# Fitting an antibody to the charged helices of BH3262

The BH3262 protein of Halalkalibacterium halodurans presents a mostly helical site where leucines lie among aspartates, glutamates, glutamines and an arginine. Covering the leucines means approaching their polar neighbors too, and a charge stripped of water usually needs a partner in return. Our binder, an antibody Fv, has to meet both demands on the same surface.

Every structure and binding effect described here is computed, not measured.

Target sequence: MLNNTHKLGLLKDLLQGQDADQYMTLDQARQIDELTLAMMNDPNLSADVQATLESIQSKLEHNTSPFLASDVEQWLSELDHQ

Starting antibody: VH: EVQLVESGGGLVQPKGSLKLSCAASGFTFSKYEMNWVRQAPGKGLEWVARIVTWRGEVATYYADSVKDRFTISRDDSQSMLYLQMNNLKTEDTAMYYCVRPLNYLGYEDDEDQGEYWGQGTLVTVSA VL: DIQMTQSTSSLSASLGDRVTISCRASQDILRLVNWYQQKPDGTVKVLIYYTSVLDSGVPSRFSGSGSGTDYSLTISNLEQEDIATYFCQQFKSPNLTFGGGTKLEIK

Folding the sequences together gives this model.
Amino acid sequence: MLNNTHKLGLLKDLLQGQDADQYMTLDQARQIDELTLAMMNDPNLSADVQATLESIQSKLEHNTSPFLASDVEQWLSELDHQ
Amino acid sequence: EVQLVESGGGLVQPKGSLKLSCAASGFTFSKYEMNWVRQAPGKGLEWVARIVTWRGEVATYYADSVKDRFTISRDDSQSMLYLQMNNLKTEDTAMYYCVRPLNYLGYEDDEDQGEYWGQGTLVTVSA
Amino acid sequence: DIQMTQSTSSLSASLGDRVTISCRASQDILRLVNWYQQKPDGTVKVLIYYTSVLDSGVPSRFSGSGSGTDYSLTISNLEQEDIATYFCQQFKSPNLTFGGGTKLEIK
């Protein structure tokens, strides 16, 4: 079972892989969705991380569209300050 | 208890077809990604196919070696996984395993994250 | 498909040794790699996921590391039960691939 440090690292790696690819597969969307939901249930996360996770979740409503590169860059920057 | 039981293996000639089945029990089958993995005699593991469900949509993925010849499918109402194998080649000879892969993305409290393998069913393709 | 290469196909070592099994990917896999053990009786289990996270019940003498294209599994203080074949597997792509395997024997 992944701890919060592993989950955060895995999320950053998954997002970084998405930034390199313009297209998001159903499997990639599922992995990001499930990981962010698992992290959002942790009461020890900072408000800044919670806001980032909520932003990622709101953009997953368009699973056939790639994330905007600017969104990915912003999220990675926000998660790096954690 | 999680159980995966494969069937449908056998001897088949090249260019023939065969359909493998995997009966799943002990878990809510529809919630889980399922895989086929094979191992030729004396060789290593080779992933064959995945079937992934998310938000009511299904995606399938195949190894390059089997793409366009094999089709993975599932029947959630019967808890069955299938592999339709067409245009078989001698290099498809292997033990085929039904796999419920590790769910490393689950919640911390999710006890049912384990990876499970069936006992395998042997497919032999010979002229 | 992303190729995973385990350049050493077999390895002999003594009880108590430390061994390292290497795996190289054909492209950067962003640490999205698992390690599997196949015992001589054919049973397979995952040892390590996401480069370095031990699965439940896996002895702490197993460890994993790596980044980019280069990854390794290290077994310290070898025991008789560690006789097995070890495979890396990438999950960067939806099309999974295993390495060719490294068979570990104890002399």
């Amino acid at each position: 079972m992944l701890n919060n440090t592993h989950k955060l690292g895995l999320l950053k790696d998954l997002l970084q892989g998405q930034d390199a690819d313009q297209y998001m597969t159903l499997d990639q969307a599922r992995q990001i969705d499930e990981l962010t939901l698992a992290m959002m249930n942790d009461p020890n996360l900072s408000a800044d991380v919670q806001a980032t996770l909520e932003s990622i979740q709101s953009k997953l409503e368009h699973n056939t569209s790639p994330f905007l590169a600017s969104d990915v860059e912003q999220w990675l920057s926000e998660l790096d300050h954690q | 208890e999680v159980q995966l039981v494969e069937s449908g293996g056998g001897l088949v000639q090249p260019k023939g077809s065969l359909k493998l089945s995997c009966a799943a029990s002990g878990f809510t089958f529809s919630k889980y990604e399922m895989n086929w993995v094979r191992q030729a005699p004396g060789k290593g593991l080779e992933w064959v196919a995945r079937i992934v469900t998310w938000r009511g949509e299904v995606a399938t993925y195949y190894a390059d070696s089997v793409k366009d010849r094999f089709t993975i499918s599932r029947d959630d109402s019967q808890s069955m996984l299938y592999l339709q194998m067409n245009n078989l080649k001698t290099e498809d000879t292997a033990m085929y395993y039904c796999v419920r892969p590790l769910n490393y993305l689950g919640y911390e409290d999710d006890e049912d994250q384990g990876e499970y393998w069936g006992q395998g069913t042997l497919v032999t393709v010979s002229a | 498909d992303i190729q995973m290469t385990q350049s050493t196909s077999s390895l002999s070592a003594s009880l108590g040794d430390r061994v390292t099994i290497s795996c190289r990917a054909s492209q950067d896999i962003l640490r999205l790699v698992n390690w599997y053990q196949q015992k001589p009786d054919g049973t397979v289990k995952v040892l390590i996921y996401y480069t370095s996270v031990l699965d439940s019940g896996v002895p702490s003498r197993f460890s994993g590391s790596g980044s980019g294209t280069d990854y390794s599994l290290t077994i310290s203080n070898l025991e008789q039960e560690d006789i097995a074949t070890y495979f890396c597997q990438q999950f960067k792509s939806p099309n999974l691939t295993f390495g060719g395997g490294t068979k570990l024997e104890i002399k």

Residues are numbered sequentially along each chain, not by an antibody convention. Each mutant is built on and compared with the parent sequence, meaning the best design so far.

## 1. Heavy-chain Glu57Arg + light-chain Phe91Thr

Heavy-chain Glu57, in CDR-H2, grazes target Leu26, while light-chain Phe91, in CDR-L3, brushes target Gln31. Taken together, the substitutions are predicted to favor binding, and both enter the parent sequence.

Arg57 rests against target Leu26, and Thr91 makes no lasting contact. Arginine's hydrocarbon stem can cover a leucine, and its charge may suit this acidic target, but the paired change leaves the credit unassigned.

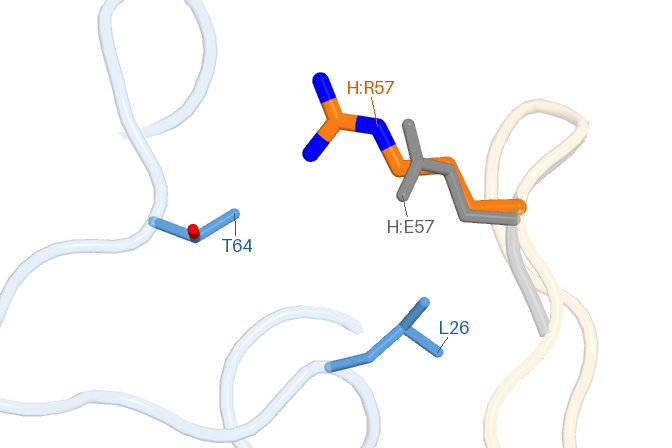
Heavy-chain Glu57Arg with target Leu26 and Thr64; in all close-ups the old side chain is gray, the new one orange and the target's residues blue. Here and below, any dashes link polar atoms that lie close in one sampled model; a bond that most other predictions lack is treated as absent in the text.

## 2. Heavy-chain Tyr107Gly

Tyr107, in CDR-H3, lies against target Leu37 and Ala38 and has a backbone hydrogen bond with target Asn41. With Tyr107Gly introduced, predicted affinity holds about steady, so the parent sequence stays.

Glycine gives up those contacts, and light-chain Arg31 loses its salt bridge to target Asp13. Meanwhile, heavy-chain Asn103 gains a hydrogen bond to target Glu34, and heavy-chain Leu105 reaches target Leu10. The loop may be compensating for the missing ring.

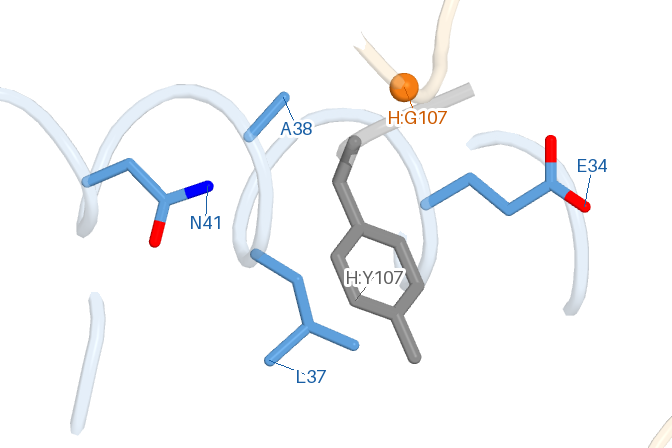
Heavy-chain Tyr107Gly with target Glu34, Leu37, Ala38 and Asn41.

## 3. Heavy-chain Tyr107Arg + light-chain Pro94Phe

Heavy-chain Tyr107 again starts beside target Leu37, Ala38 and Asn41, and light-chain Pro94, in CDR-L3, sits against target Thr25. The sequence containing both substitutions is predicted to bind far more loosely and is dropped.

Arg107 touches only target Asn41, and Phe94 finds no regular partner. Since glycine is tolerated at 107, losing the tyrosine is an unlikely explanation by itself. The added charge could be responsible, as could the loss of a proline that shapes its loop.

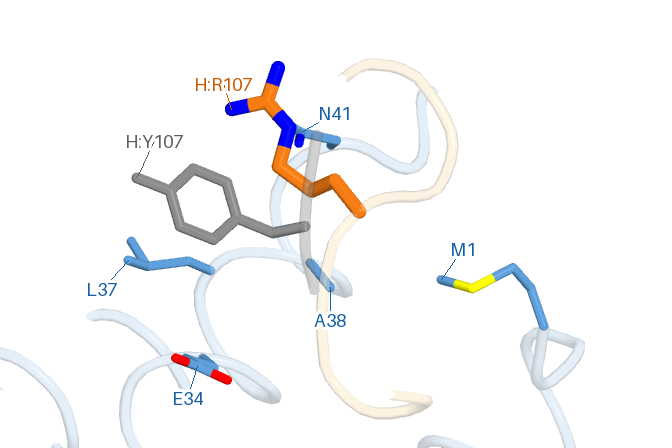
Heavy-chain Tyr107Arg with target Met1, Glu34, Leu37, Ala38 and Asn41.

## 4. Heavy-chain Trp54Asp + light-chain Arg31Tyr

Heavy-chain Trp54, in CDR-H2, spreads across target Leu26, Ala29, Arg30 and Asp33, hydrogen-bonding to the last. Light-chain Arg31, in CDR-L1, forms a salt bridge with target Asp13. The modelled interaction of this mutant loses a great deal of strength against the parent sequence, and neither substitution is kept.

The complex cannot be placed reliably, so there are no new contacts to read. Plausibly, aspartate removes a broad nonpolar surface and puts negative charge near target Asp33, while tyrosine gives up an ion pair. Their shares cannot be separated.

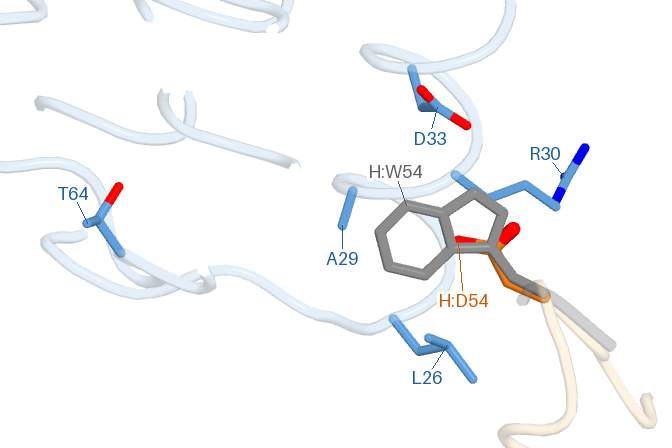
Heavy-chain Trp54Asp with target Leu26, Ala29, Arg30 and Asp33, along with Thr64.

## 5. Heavy-chain Arg50Ala

Arg50, in CDR-H2, pairs with target Asp27 but also sits near the like charge of target Arg30. By the model's reckoning, Arg50Ala is a weaker binder than the parent sequence, which is retained.

Alanine engages neither residue, and new contacts from heavy-chain Val52, Trp54 and Arg55 do not make up the difference. The salt bridge seems to be worth more than the repulsion costs, perhaps because target Asp27 also lies near the negative charge of heavy-chain Glu33.

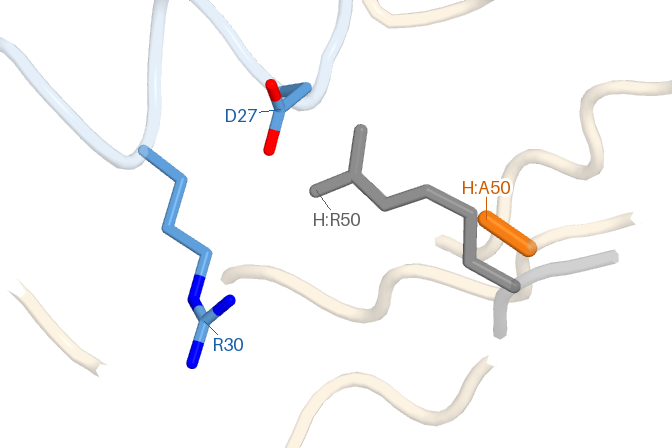
Heavy-chain Arg50Ala with target Asp27 and Arg30.

## 6. Heavy-chain Arg50Met + Arg57Ile

Here hydrophobic side chains replace both Arg50, the partner of target Asp27, and Arg57, which covers target Leu26. Taken as a pair, they appear in the prediction to disfavor binding and are not carried forward.

Ile57 still covers target Leu26, but Met50 only skims target Asp27, and heavy-chain Tyr61 loses its hold on that aspartate. Together with the alanine result, this suggests that position 50 needs charge as well as length, although Ile57 may contribute to the loss.

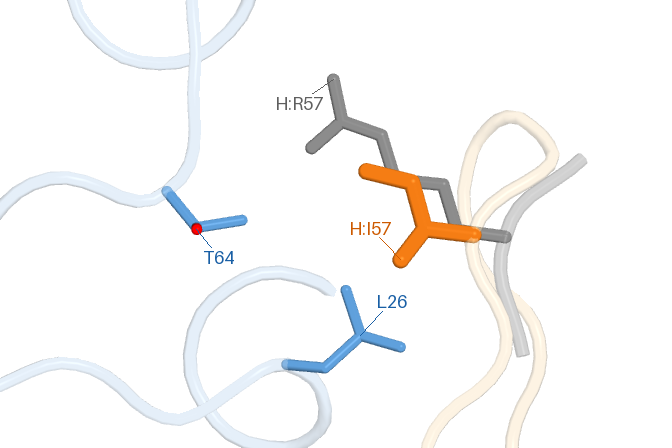
Heavy-chain Arg57Ile with target Leu26 and Thr64.

## 7. Heavy-chain Tyr107Arg + light-chain Tyr50Asn

Heavy-chain Tyr107 borders target Leu37, Ala38 and Asn41. Light-chain Tyr50, in CDR-L2, leans on target Leu10 and hydrogen-bonds to target Asp13 and the backbone of target Gly9 and Leu10. With both substitutions introduced, computed affinity falls sharply, and the parent sequence stands.

Arg107 forms a salt bridge with target Glu34, but Asn50 hardly reaches target Leu10, and light-chain Arg31 parts from target Asp13. Asparagine is probably too short to do the tyrosine's work. However, Arg107 has also appeared in another much weaker mutant and may share the blame.

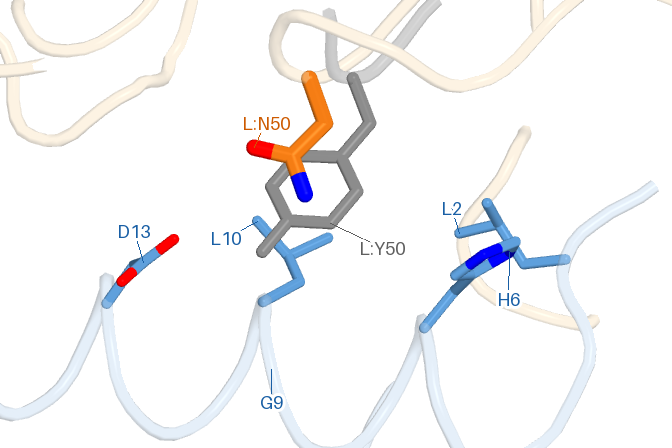
Light-chain Tyr50Asn with target Leu2, His6, Gly9, Leu10 and Asp13.

## 8. Light-chain Thr91Trp

Thr91, inherited from the first mutant, has no consistent contact with the target. The sequence containing Thr91Trp is predicted to bind more tightly and becomes the new parent sequence.

Tryptophan reaches both target Leu10 and Gln31, and light-chain Leu32 gains contact with target Leu14. The large indole ring likely fills space that threonine leaves empty and that the original phenylalanine only partly spans.

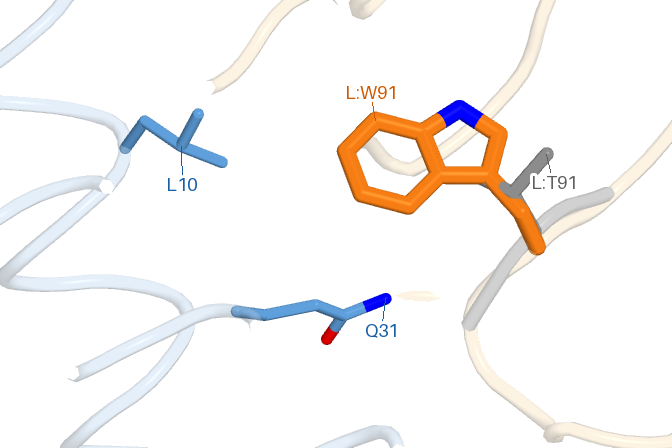
Light-chain Thr91Trp with target Leu10 and Gln31.

## 9. Light-chain Arg31Trp

Arg31 is the ionic partner of target Asp13. The interaction made by Arg31Trp loses predicted strength against the parent sequence, so the arginine stays.

Tryptophan lies against target Asp13 without balancing its charge, which is probably a poor exchange. Light-chain Lys92 also loses a salt bridge to target Asp21, and light-chain Leu32 slips off target Leu14, so the cost may extend beyond position 31.

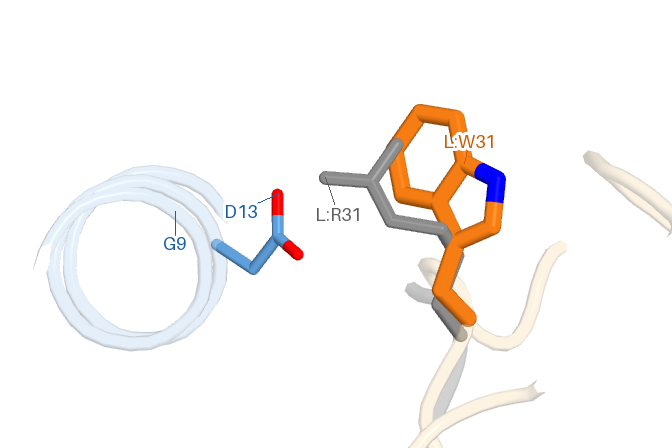
Light-chain Arg31Trp with target Gly9 and Asp13.

## 10. Light-chain Tyr50Arg

Tyr50 covers target Leu10 and Asp13, with hydrogen bonds to that aspartate and to the target backbone at Gly9 and Leu10. By the model's reckoning, Tyr50Arg is a far weaker binder than the parent sequence and is set aside.

Arginine touches target Gly9 and Leu10 and even forms a salt bridge with target Asp13, but the backbone hydrogen bonds vanish. So do contacts elsewhere with target Leu14, Leu26 and Leu37. As the asparagine mutant hints, this spot seems to need a rigid ring with a well-placed hydroxyl.

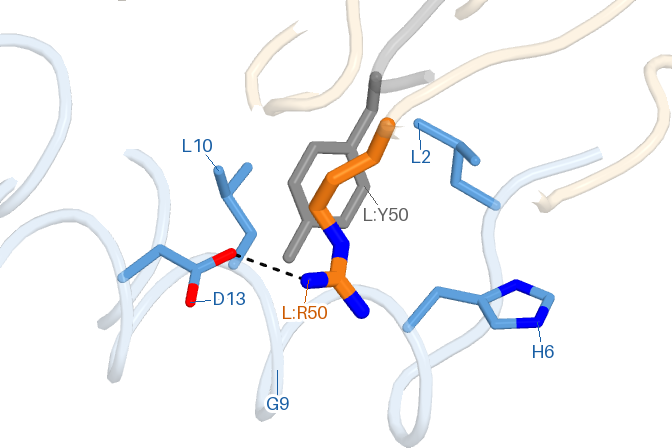
Light-chain Tyr50Arg with target Leu2, His6, Gly9, Leu10 and Asp13.

## 11. Heavy-chain Leu105Ile

Leu105, in CDR-H3, nestles among target Leu10, Gln31 and Leu35. Taken on its own, Leu105Ile appears roughly binding-neutral in the prediction, and leucine is kept.

Isoleucine retains target Leu35 and trades the other contacts for target Glu34. The isomers probably bury similar amounts of surface despite their different branching.

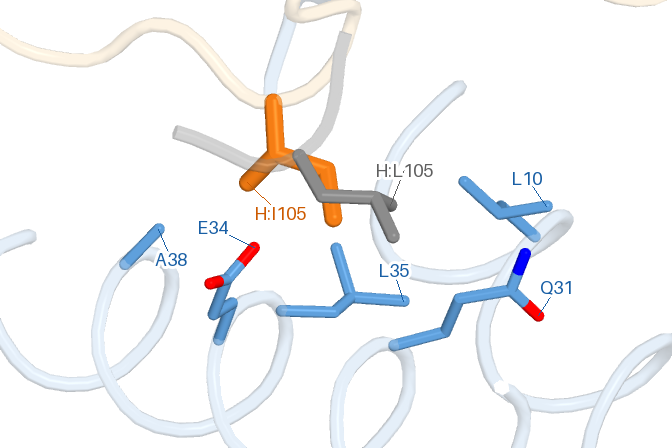
Heavy-chain Leu105Ile with target Leu10, Gln31, Glu34, Leu35 and Ala38.

## 12. Light-chain Leu30Phe

Leu30, in CDR-L1, makes only glancing contact with target Asp13 and Gly17. With Leu30Phe introduced, predicted affinity rises, and this mutant becomes the parent sequence.

Phenylalanine settles over target Gln16, Gly17 and Ala20, and light-chain Lys92 also meets target Gly17. Glycine and alanine leave a shallow, open patch on a helix, which a flat ring can likely cover better than a branched leucine.

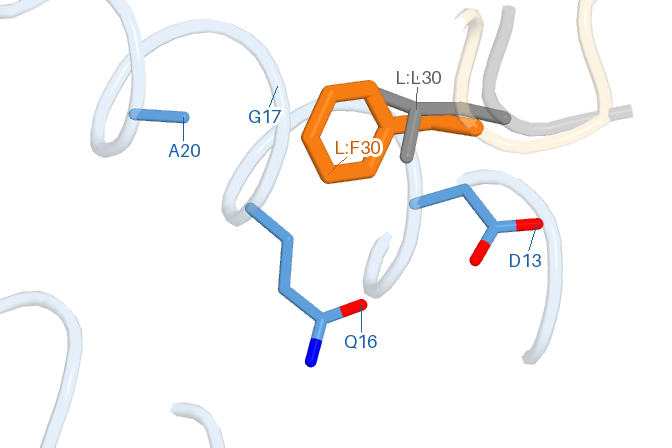
Light-chain Leu30Phe with target Asp13, Gln16, Gly17 and Ala20.

## 13. Heavy-chain Tyr104Asp

Tyr104, in CDR-H3, contacts target Leu10 and Gln31 in the starting design but now only brushes target Leu2. The sequence containing Tyr104Asp is predicted to bind with essentially unchanged tightness and is not adopted.

Aspartate sits against target Leu2, and heavy-chain Trp54 loses contact with target Thr64. The tyrosine ring apparently contributes little in this parent sequence.

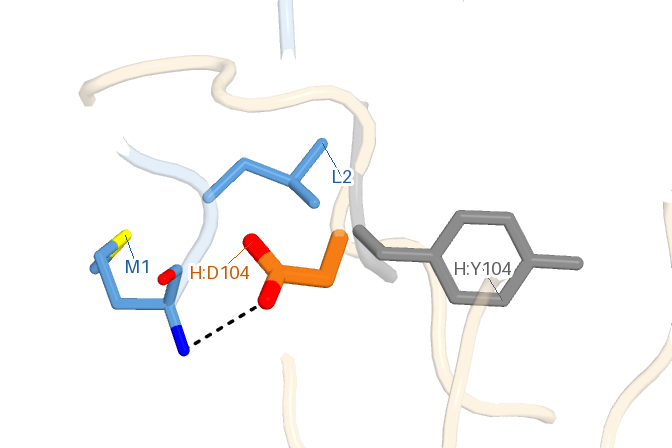
Heavy-chain Tyr104Asp with target Met1 and Leu2.

## 14. Heavy-chain Tyr104Arg

The same tyrosine, at the fringe of target Leu2, now gives way to a positive charge. The modelled interaction of Tyr104Arg keeps about the strength of the parent sequence, which remains in place.

Arginine comes near target Arg30, where repulsion might be expected. The contacts do not explain why this costs so little, though water may screen the charges.

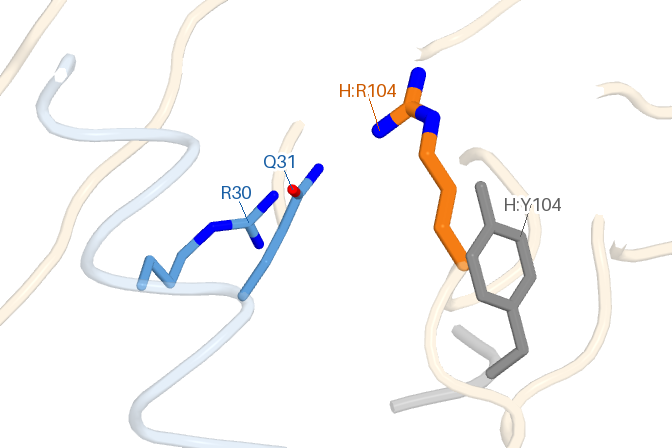
Heavy-chain Tyr104Arg with target Arg30 and Gln31, with the old binder overlaid on the new pose.

## 15. Heavy-chain Tyr104Glu

Glutamate next replaces Tyr104 and its light contact with target Leu2. By the model's reckoning, Tyr104Glu is about as good a binder as the parent sequence, so tyrosine stays.

Glutamate merely grazes target Leu2 and Leu10. Elsewhere, heavy-chain Arg57 gains a hydrogen bond to the backbone of target His62, while heavy-chain Trp54 lets go of target Thr64. Tolerance of either charge suggests that position 104 remains largely exposed to solvent.

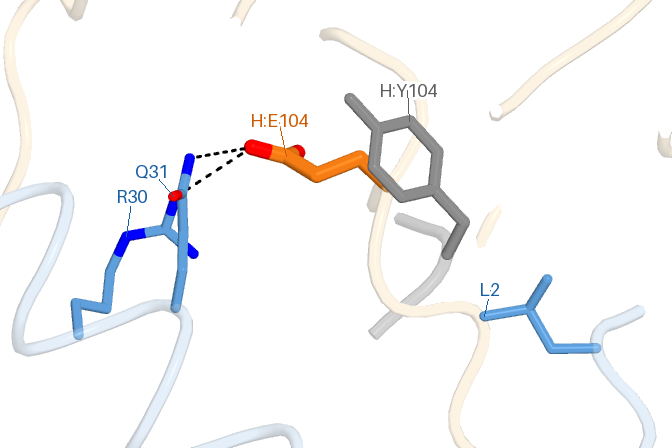
Heavy-chain Tyr104Glu with target Leu2, Arg30 and Gln31.

## 16. Light-chain Asp55Glu

Asp55, in CDR-L2, has no persistent partner on the target. Taken on its own, Asp55Glu is predicted to be about binding-neutral and is not kept.

Glutamate finds no partner either. An extra methylene with the same charge presumably changes little at a position outside the contact surface.

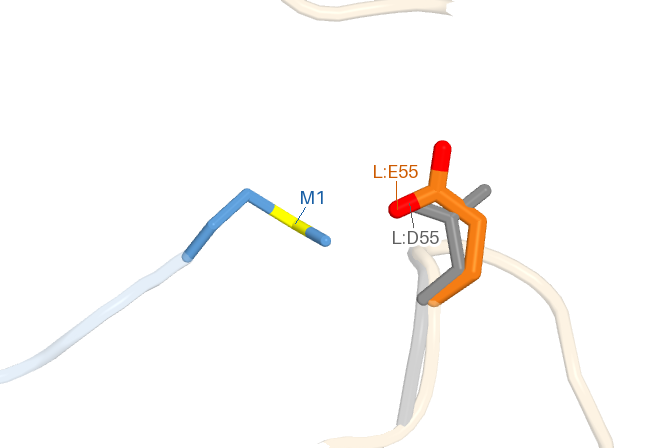
Light-chain Asp55Glu with target Met1.

## What this target wants from a binder

The best design is mutant 12, which carries heavy-chain Glu57Arg, light-chain Leu30Phe and light-chain Phe91Trp, the last reached by way of threonine. It is predicted to bind far better than the starting antibody, with a confidently modelled interface.

Final antibody: VH: EVQLVESGGGLVQPKGSLKLSCAASGFTFSKYEMNWVRQAPGKGLEWVARIVTWRGRVATYYADSVKDRFTISRDDSQSMLYLQMNNLKTEDTAMYYCVRPLNYLGYEDDEDQGEYWGQGTLVTVSA VL: DIQMTQSTSSLSASLGDRVTISCRASQDIFRLVNWYQQKPDGTVKVLIYYTSVLDSGVPSRFSGSGSGTDYSLTISNLEQEDIATYFCQQWKSPNLTFGGGTKLEIK

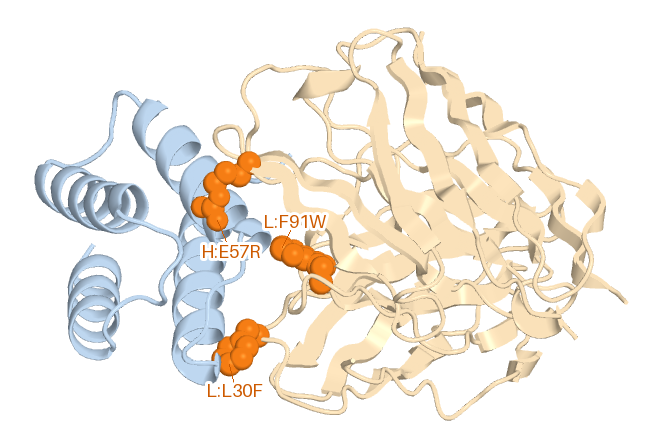
The whole final complex, with the target pale blue, the binder pale orange and the side chains that differ from the start as orange spheres.

The predictions favor aromatic rings along the target's first helix: light-chain Trp91 against target Leu10 and nearby Gln31, light-chain Phe30 over the target's Gly17 and Ala20 patch, and light-chain Tyr50 where its hydroxyl can hydrogen-bond. They also favor arginines at heavy-chain 50 and light-chain 31, facing target Asp27 and Asp13 respectively.

Heavy-chain Trp54 and Arg57, which cover target Leu26, and light-chain Pro94, on target Thr25, look worth keeping, although each is changed only in combination. The salt bridges from heavy-chain Glu33 and Arg55 to target Arg30 and Asp33, respectively, persist but are untested. Heavy-chain 105 accepts leucine or isoleucine beside target Leu35, heavy-chain 104 tolerates either charge, and light-chain 55 takes either acid. Heavy-chain 107 can do without its ring, though both mutants with arginine there fare poorly.

The predictions argue against trading the arginines that face target Asp13 and Asp27 for nonpolar side chains, and against giving up light-chain Tyr50, even for a new salt bridge. They favor keeping those polar partners and adding flat surface where the antibody only just reaches the target.